# Minibinder designs against a DUF7542 family protein from Halobacteria

Target sequence: MCPKRRPSRSNRARAPFVVSCPDCERSHAVDRPNEAVAFFRRHERLTGHAVEWERPALDVEGLRAAPTDRSLDAVISWLDEQYDDGVPLGVVTAVRSDQGVSMHETFEAIEARRLSGALYEPRDDHLQPV

Starting binder sequence: VSARKLDLLESMVKALREMLVKLRREIKRGGGRASRKLKRFLRRVAKLHASVLRLAEKGGKEEEIEEAEREFEEVRREFQKLR

The two are predicted to dock like this:
Amino acid sequence: MCPKRRPSRSNRARAPFVVSCPDCERSHAVDRPNEAVAFFRRHERLTGHAVEWERPALDVEGLRAAPTDRSLDAVISWLDEQYDDGVPLGVVTAVRSDQGVSMHETFEAIEARRLSGALYEPRDDHLQPV
Amino acid sequence: VSARKLDLLESMVKALREMLVKLRREIKRGGGRASRKLKRFLRRVAKLHASVLRLAEKGGKEEEIEEAEREFEEVRREFQKLR
């Protein structure tokens, strides 16, 4: 009889955002969405596994009603109106997760747009449309 | 790609990023009235930034790096005239 689930080291009851790795059955709770991005990168580097949003908790960000256009470009433009110095990557991935798009798929789409010149990072882990 | 060329590419990426931040702010300050010339220059800088970013991240031919350097110098001179 072996427990299969392992609790996350940072399983804090008050942290609103939770990401997990389905392959490791490991969860990680964070206070800010960009901390989830940092966890994703470290976990992917160490294991090669993707991390997914378990609880994106976007209601704590105080966002306006989302647009009816569900494209990544529409999401980023909508978020850009609500953040001054760039849209946090973690917020973009959390919104896309609510639309059924994985963190990995969102990062790939963002990279493609950065390399085509449609998006850039005005500062680390934040996005702005050109 | 030599370490010197990689340092150059990274320097250009940082400089182009700062130009993008400043140009985007200027266009936002003008609302819908920003000149077509300024918007065209923003797009030119964005394309170069993406090209230099690709070279820095994925590598490229020496000829491609030299062409990016030439375009960067032209863009930098034009940007300085706006200041």

Nothing here has been tested at the bench: all structures and effects on binding are a model's predictions.

Design 1. Leu20Gln/Arg54Glu/Glu57Asp is predicted to bind much more weakly than the starting binder, which remains the parent. In the parent, Leu20 on helix 1 rests against target Tyr120. On helix 2, Arg54 hydrogen-bonds to the backbone of target Leu115, and Glu57 lies near the like charge of target Glu111. The variant cannot be placed reliably, but losing a hydrophobic contact and adding acid near Glu111 are both plausible costs.

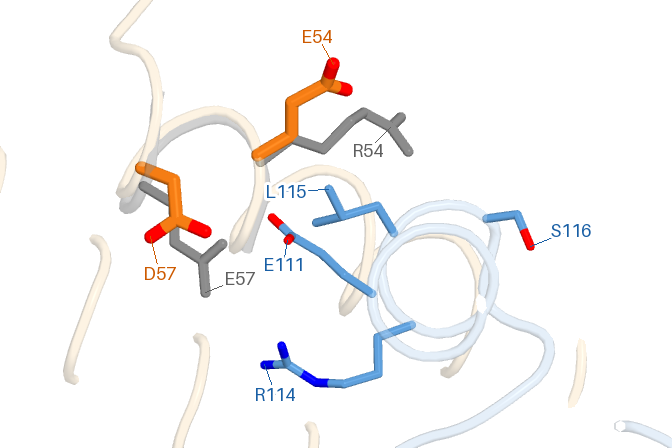
Arg54Glu/Glu57Asp laid onto the parent's pose near target Glu111, Arg114 and Leu115, with old side chains gray, new ones orange and target residues blue. In every panel, a dashed line is a polar contact in that particular model; the text follows the consensus of the predictions, so the two can differ.

Design 2. Arg17Lys/Leu53Phe is a far poorer predicted binder than the parent. Lys17, on helix 1, touches target Glu121 and Pro122 just as the arginine does. Phe53, on helix 2, keeps the leucine's contact with target Leu115 and also reaches Arg114. These contacts do not explain the drop.

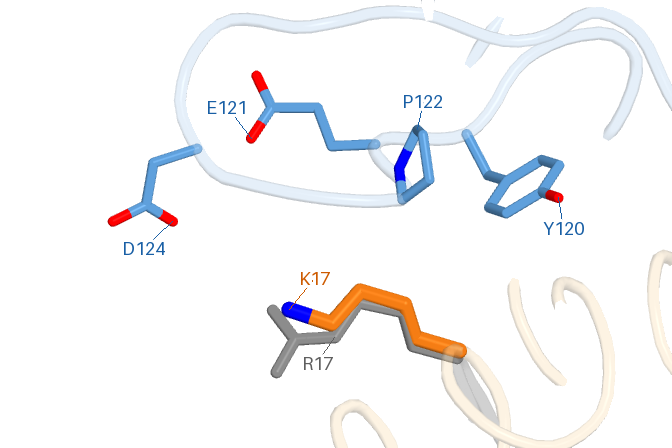
Arg17Lys beside target Tyr120, Glu121, Pro122 and Asp124.

Design 3. Arg24His/Arg54Leu is predicted to bind more tightly and becomes the parent. On helix 1, Arg24 forms a salt bridge with target Asp80 and a hydrogen bond to the Pro129 backbone. His24 instead hydrogen-bonds to target Asp85 and Tyr120 and lies against Tyr120, Pro122 and Gln128. Leu54 gives up the arginine's backbone bond but still touches target Leu115. The binder shifts, taking its Glu57 away from target Glu111. A compact polar ring may suit the surface around Tyr120, though neither edit can be credited alone.

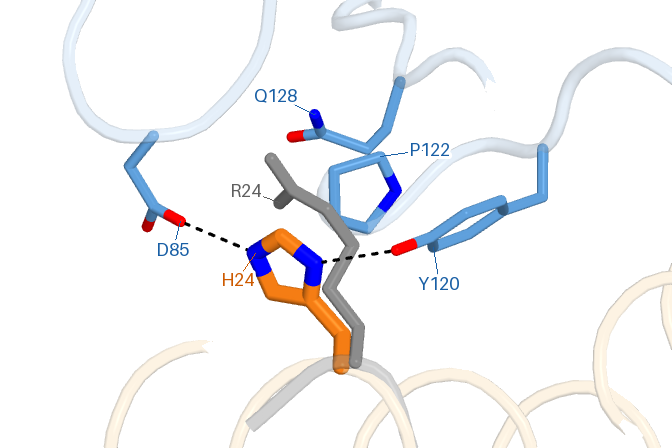
Arg24His, with the old binder laid onto the new pose, among target Asp85, Tyr120, Pro122 and Gln128.

Design 4. Gly30Leu/His49Glu/Ser51Glu is a better predicted binder, and all three edits pass into the new parent. On helix 2, His49 only grazes target Arg114, whereas Glu49 lies against target Glu121 and hydrogen-bonds to its backbone. Binder Arg17 gains a salt bridge and a backbone bond with that same residue, although His24 loses target Asp85 and Pro122. Position 30 makes no lasting target contact, and position 51 only brushes target Leu115. A firmer hold on the Glu121 loop is the likeliest reason, but Leu30 and Glu51 could also steady their helices.

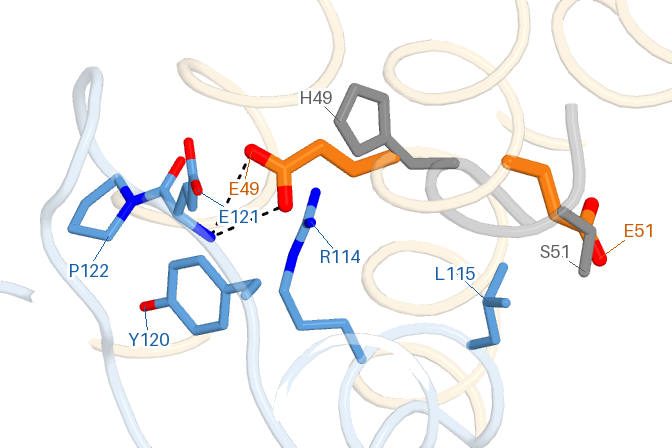
His49Glu/Ser51Glu near target Arg114, Leu115, Tyr120 and Glu121.

Design 5. By the model, His24Val/Leu42Phe/Glu51Phe is much less likely to bind than the parent. Val24 still touches target Tyr120, but it cannot make the histidine's hydrogen bond and no longer reaches Gln128. On helix 2, Phe42 adds target Tyr120 to the leucine's contact with Val130, while binder Ala46 loses Tyr120. Phe51 stays at the fringe. The extra aromatic surface apparently does not make up for what is lost.

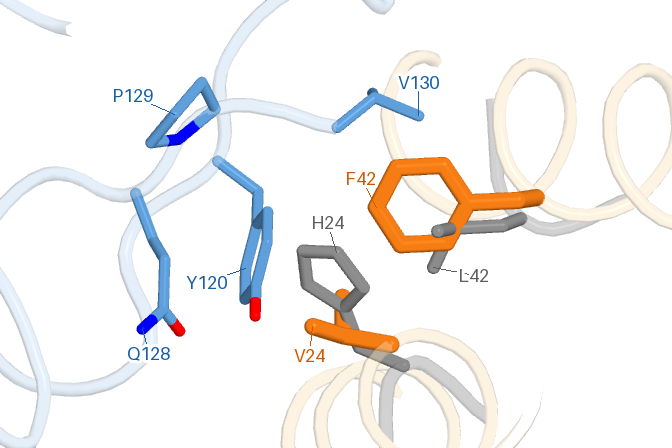
His24Val/Leu42Phe beside target Tyr120, Gln128 and Val130.

Design 6. Arg17Gln/Glu49Asn is expected to hurt badly. The parent's Arg17 forms salt bridges with target Glu121 and Asp124 and lies along Pro122 and Arg123, whereas neutral Gln17 keeps only the bond to the Glu121 backbone. Asn49 loses its own bond to that backbone. The binder shifts, and its His24 leaves target Tyr120. Weakening both attachments to this acidic loop probably loosens the whole interface.

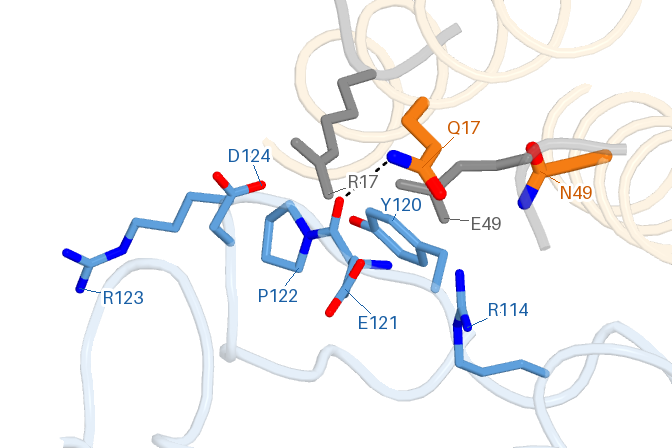
Arg17Gln/Glu49Asn near target Glu121, Pro122, Arg123 and Asp124.

Design 7. Val21Lys/His24Arg/Glu49Arg is predicted to bind far more weakly. Arg24 recovers its links to target Asp80 and the Pro129 backbone but lacks the histidine's hydrogen bond to Tyr120. Arg49 leaves target Glu121 and brings positive charge close to Arg114, and binder Arg17 loses its salt bridge to Glu121. Lys21, like the valine, is peripheral. The charge reversal at 49 is a likely contributor.

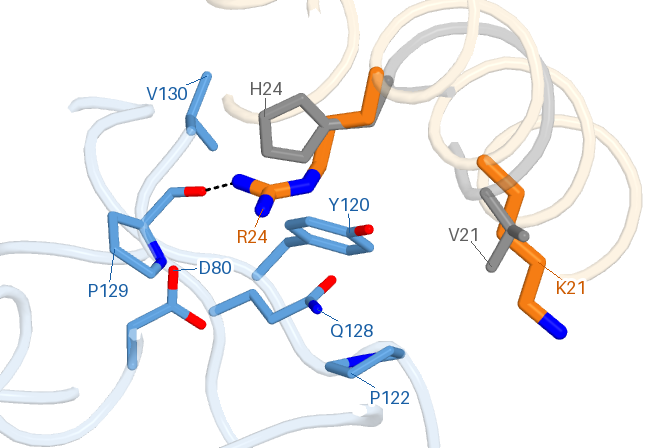
His24Arg/Val21Lys near target Asp80, Tyr120, Pro122 and Pro129.

Design 8. Leu20Thr/Ala50Leu/Leu53Ile gives a much poorer predicted binder, and the model finds no dependable placement for it. In the parent, Leu20 meets target Tyr120, Ala50 on helix 2 sits against target Arg114 and Leu115, and Leu53 is marginal. Threonine offers the tyrosine less hydrophobic surface, while leucine may be too large for the alanine's space.

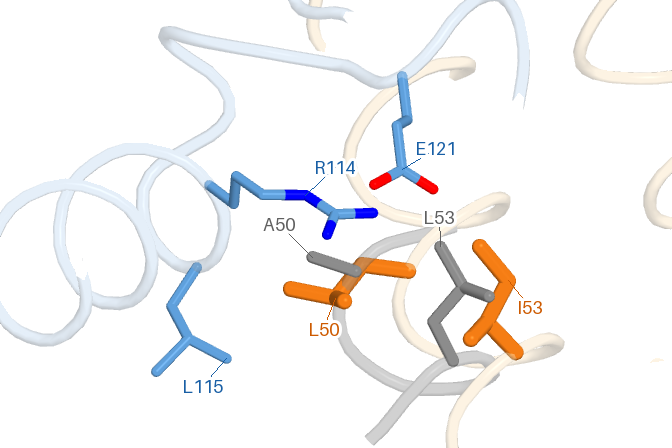
Ala50Leu/Leu53Ile beside target Arg114, Leu115 and Glu121.

Design 9. Lys47Glu/Glu49Gly/Ala50Lys is far less likely to bind, by the model, and its position on the target is uncertain. The parent's Lys47 only skims the target, so the other two edits are easier to interpret. Glycine removes the side chain that holds the target's Glu121 backbone and may weaken helix 2. Lys50 would put a long, positive side chain next to target Arg114.

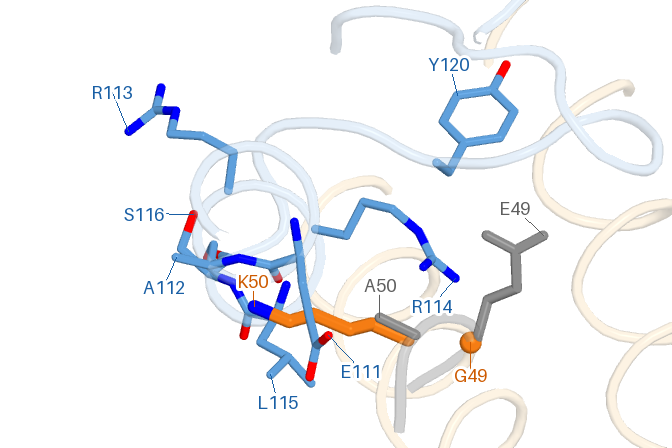
Ala50Lys/Glu49Gly laid onto the parent's pose near target Arg114, Leu115 and Tyr120.

Design 10. His24Tyr/Leu54Phe is expected to hurt considerably. Tyr24 keeps the histidine's contacts with target Tyr120 and Gln128 but drops the hydrogen bond to Tyr120. Phe54, like the leucine, hardly reaches target Glu111. The missing bond is the clearest loss, which suggests that an aromatic ring at 24 is not enough.

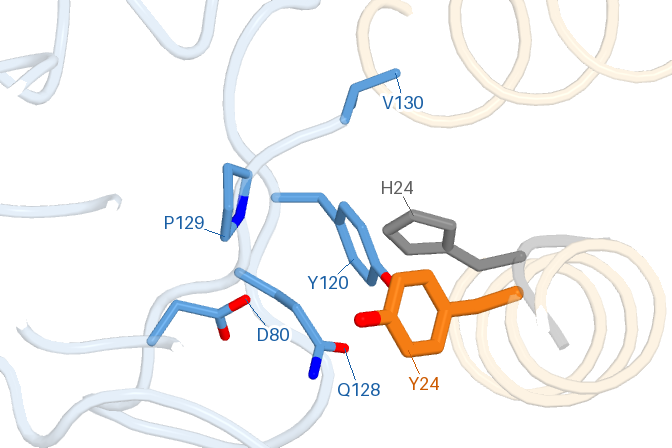
His24Tyr beside target Tyr120, Gln128 and Pro129.

Design 11. With Ala50Leu/Leu54Ile, predicted binding is much weaker. Leu50 touches target Arg114 and Leu115 as the alanine does, and Ile54 loses a faint contact with Glu111. Elsewhere, binder Arg43 moves from target Val130 to the Ser116 backbone, and binder Lys28 pairs with target Asp80. Extra bulk at 50 may be altering how the binder sits, though the contacts alone do not account for so large a drop.

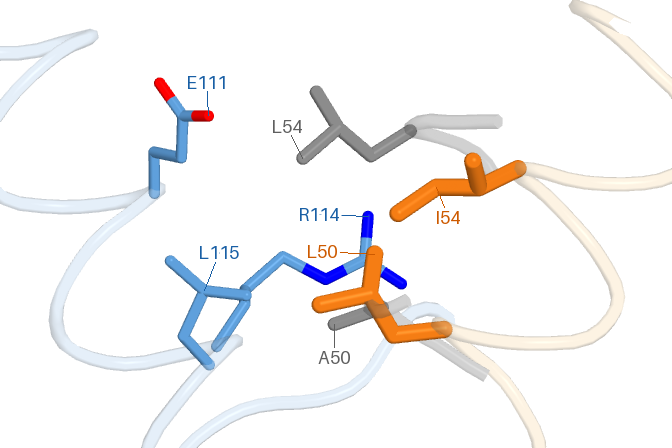
Ala50Leu/Leu54Ile beside target Glu111, Arg114 and Leu115.

Design 12. Leu20Ile/Ala46Leu/Glu49Gly is a far poorer predicted binder, with no trustworthy bound arrangement. The parent's Ala46, on helix 2, fits against target Gly117 and Tyr120, where a leucine may not have room. Gly49 again removes the bond to the target's Glu121 backbone. Ile20 changes the shape of the side chain facing target Tyr120 but keeps it hydrophobic.

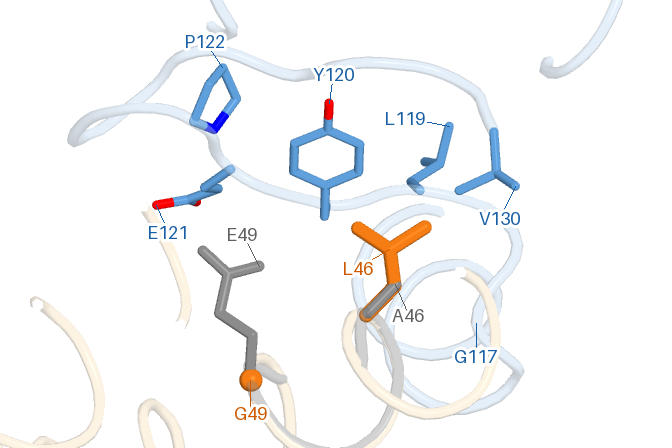
Ala46Leu/Glu49Gly laid onto the parent's pose near target Gly117, Tyr120 and Glu121.

Design 13. Leu42Ile/Glu49Asp/Ala50Gln is predicted to bind much more weakly. Ile42 preserves the contact with target Val130. The shorter Asp49 trades target Glu121 for a salt bridge with Arg114, to which Gln50 also hydrogen-bonds. Binder Arg17 loses the target's Glu121 backbone, Pro122 and Arg123 and ends up near the like charge of Arg114. The new bonds to Arg114 seem a poor exchange for the hold on the loop.

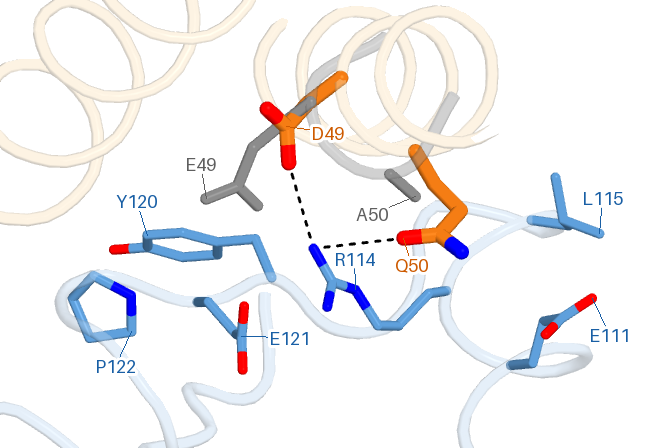
Ala50Gln/Glu49Asp near target Arg114, Leu115 and Glu121.

Design 14. The model makes His24Lys/Arg43Asn/Leu53Lys much less likely to bind. Lys24 hydrogen-bonds to target Gln128 and the Pro129 backbone instead of Tyr120. Asn43, on helix 2, leaves target Val130 for the backbone of Ser116 and Gly117, and Lys53 forms a salt bridge with target Asp124. Meanwhile, binder Glu49 swaps its bond to the target's Glu121 backbone for a salt bridge with Arg114. The new polar links appear to displace more useful ones.

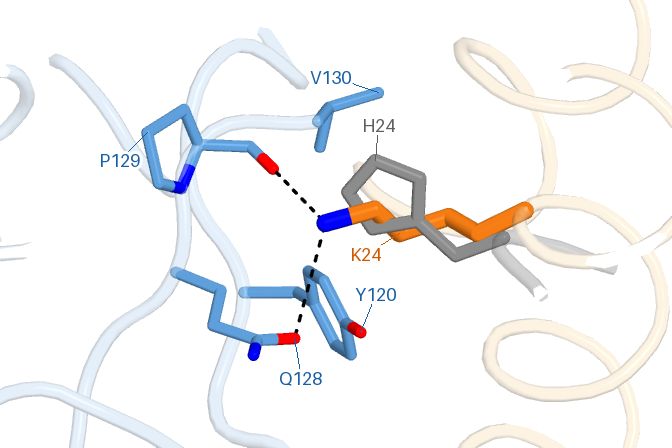
His24Lys beside target Tyr120, Gln128 and Pro129.

Design 15. Arg43His/Glu49Asp is expected to hurt, though less severely than design 13, which shares Asp49. His43 keeps the arginine's contact with target Val130 and adds a hydrogen bond to the Gly117 backbone. Asp49 again turns from target Glu121 to Arg114, and binder Ala46 loses target Tyr120. The repeat suggests that length matters at 49 as well as charge.

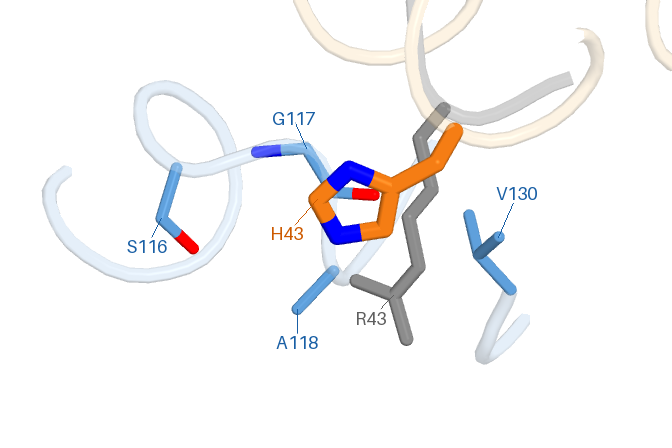
Arg43His beside target Ser116, Gly117 and Val130.

Design 16. Arg17Pro/Leu42Ile/Glu51Ser is a much poorer predicted binder. Pro17 touches only target Pro122, giving up the arginine's salt bridges and backbone bond, and proline is also liable to distort helix 1. Ile42 still meets target Val130, and Ser51 remains marginal. The edit at 17 is the most probable cause.

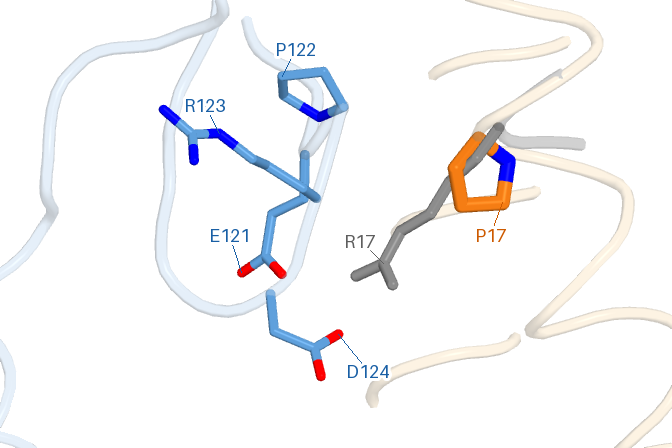
Arg17Pro beside target Glu121, Pro122, Arg123 and Asp124.

Design 17. Leu20Ile/Arg43Ser leaves predicted binding about the same, and the parent is kept. Ile20 maintains the contact with target Tyr120, while Ser43 retains target Val130 and hydrogen-bonds to the Gly117 backbone. Binder Arg17 loses its backbone bond and some contact with the target loop, perhaps offset by new links from His24 and Lys28 to target Asp85. Isoleucine can thus be tolerated at 20, which points toward the other edits in design 12.

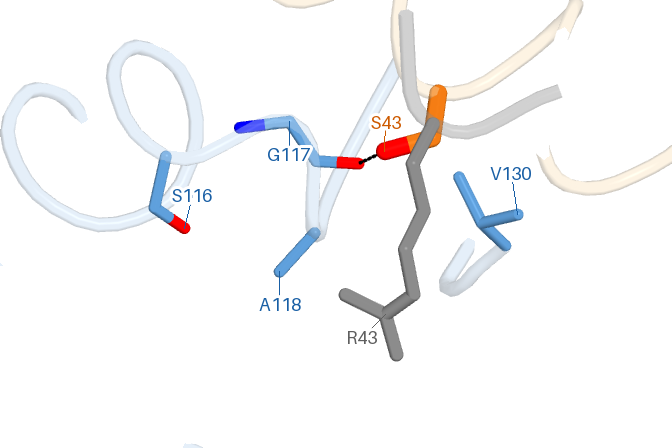
Arg43Ser beside target Ser116, Gly117 and Val130.

Design 18. Leu20Phe/Leu42Arg/Arg43Met is predicted to bind far more weakly, and the model cannot settle on where it sits. In the parent, Leu20 meets target Tyr120, and both Leu42 and Arg43 touch target Val130. Phenylalanine may crowd the tyrosine, and Arg42 would set a charge against the hydrophobic valine.

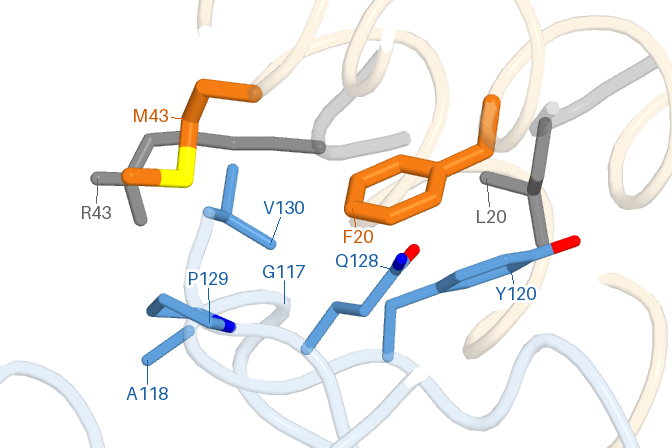
Leu20Phe/Arg43Met near target Gly117, Tyr120 and Val130.

Design 19. Leu20Phe/Lys47Leu/Leu54Val is much less likely to bind, by the model, and again has no reliable placement. The parent's Lys47 and Leu54 make only glancing target contacts, whereas Leu20 lies directly against target Tyr120. Since design 18 shares Phe20 and fares similarly, the larger ring is the main suspect, though it is never tried alone.

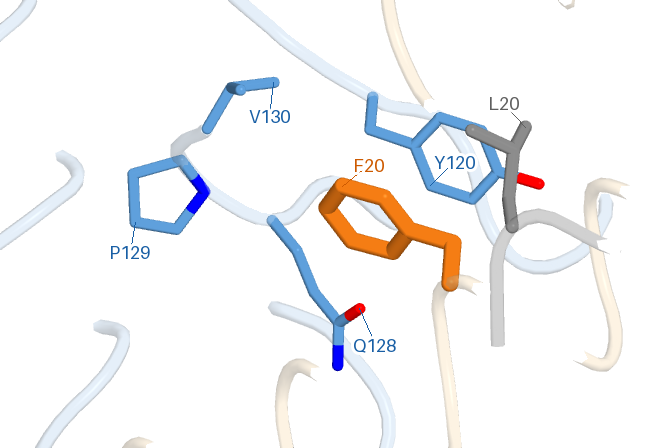
Leu20Phe near target Tyr120, Gln128 and Val130.

The best overall is design 4, which carries Arg24His/Gly30Leu/His49Glu/Ser51Glu/Arg54Leu. It is a far better predicted binder than the start, and its interface is modelled with confidence.

Final binder sequence: VSARKLDLLESMVKALREMLVKLHREIKRLGGRASRKLKRFLRRVAKLEAEVLLLAEKGGKEEEIEEAEREFEEVRREFQKLR

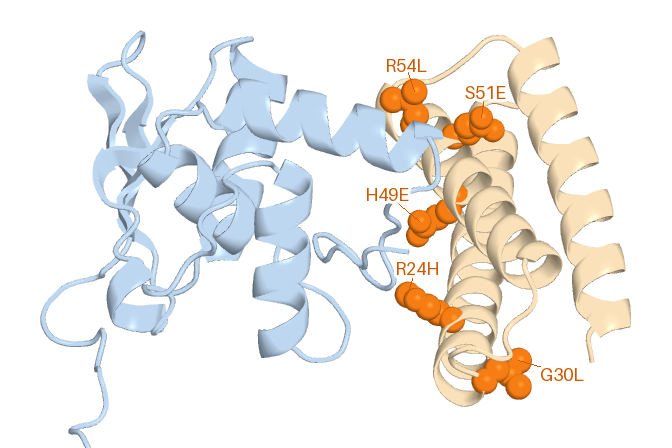
The final complex, with the target pale blue, the binder pale orange and the side chains that differ from the start shown as orange spheres.

The predictions favor a binder that holds the target's loop from Gly117 to Asp124, along with Arg114, Leu115, Gln128 and Val130 on either side. Because edits always come in groups, the preferences at single positions are inferences.

On binder helix 1, the model favors arginine at 17 to pair with target Glu121 and Asp124, and a medium aliphatic side chain at 20, leucine or isoleucine, against target Tyr120. At 24 it favors histidine, the only residue tried there that hydrogen-bonds to that tyrosine.

On helix 2, it favors glutamate at 49 to reach the target's Glu121 backbone, leucine at 42 against target Val130, and small side chains at 46 and 50, where alanine lies close to the target. Position 43 also touches Val130 but can accept serine as well as arginine.

The predictions argue against bulk at 46 or 50, an aromatic or polar residue at 20, replacing Arg17 or His24, and shortening Glu49 or reversing its charge. New salt bridges to target Arg114 or Asp80 are not expected to compensate for a lost hold on Tyr120 and Glu121.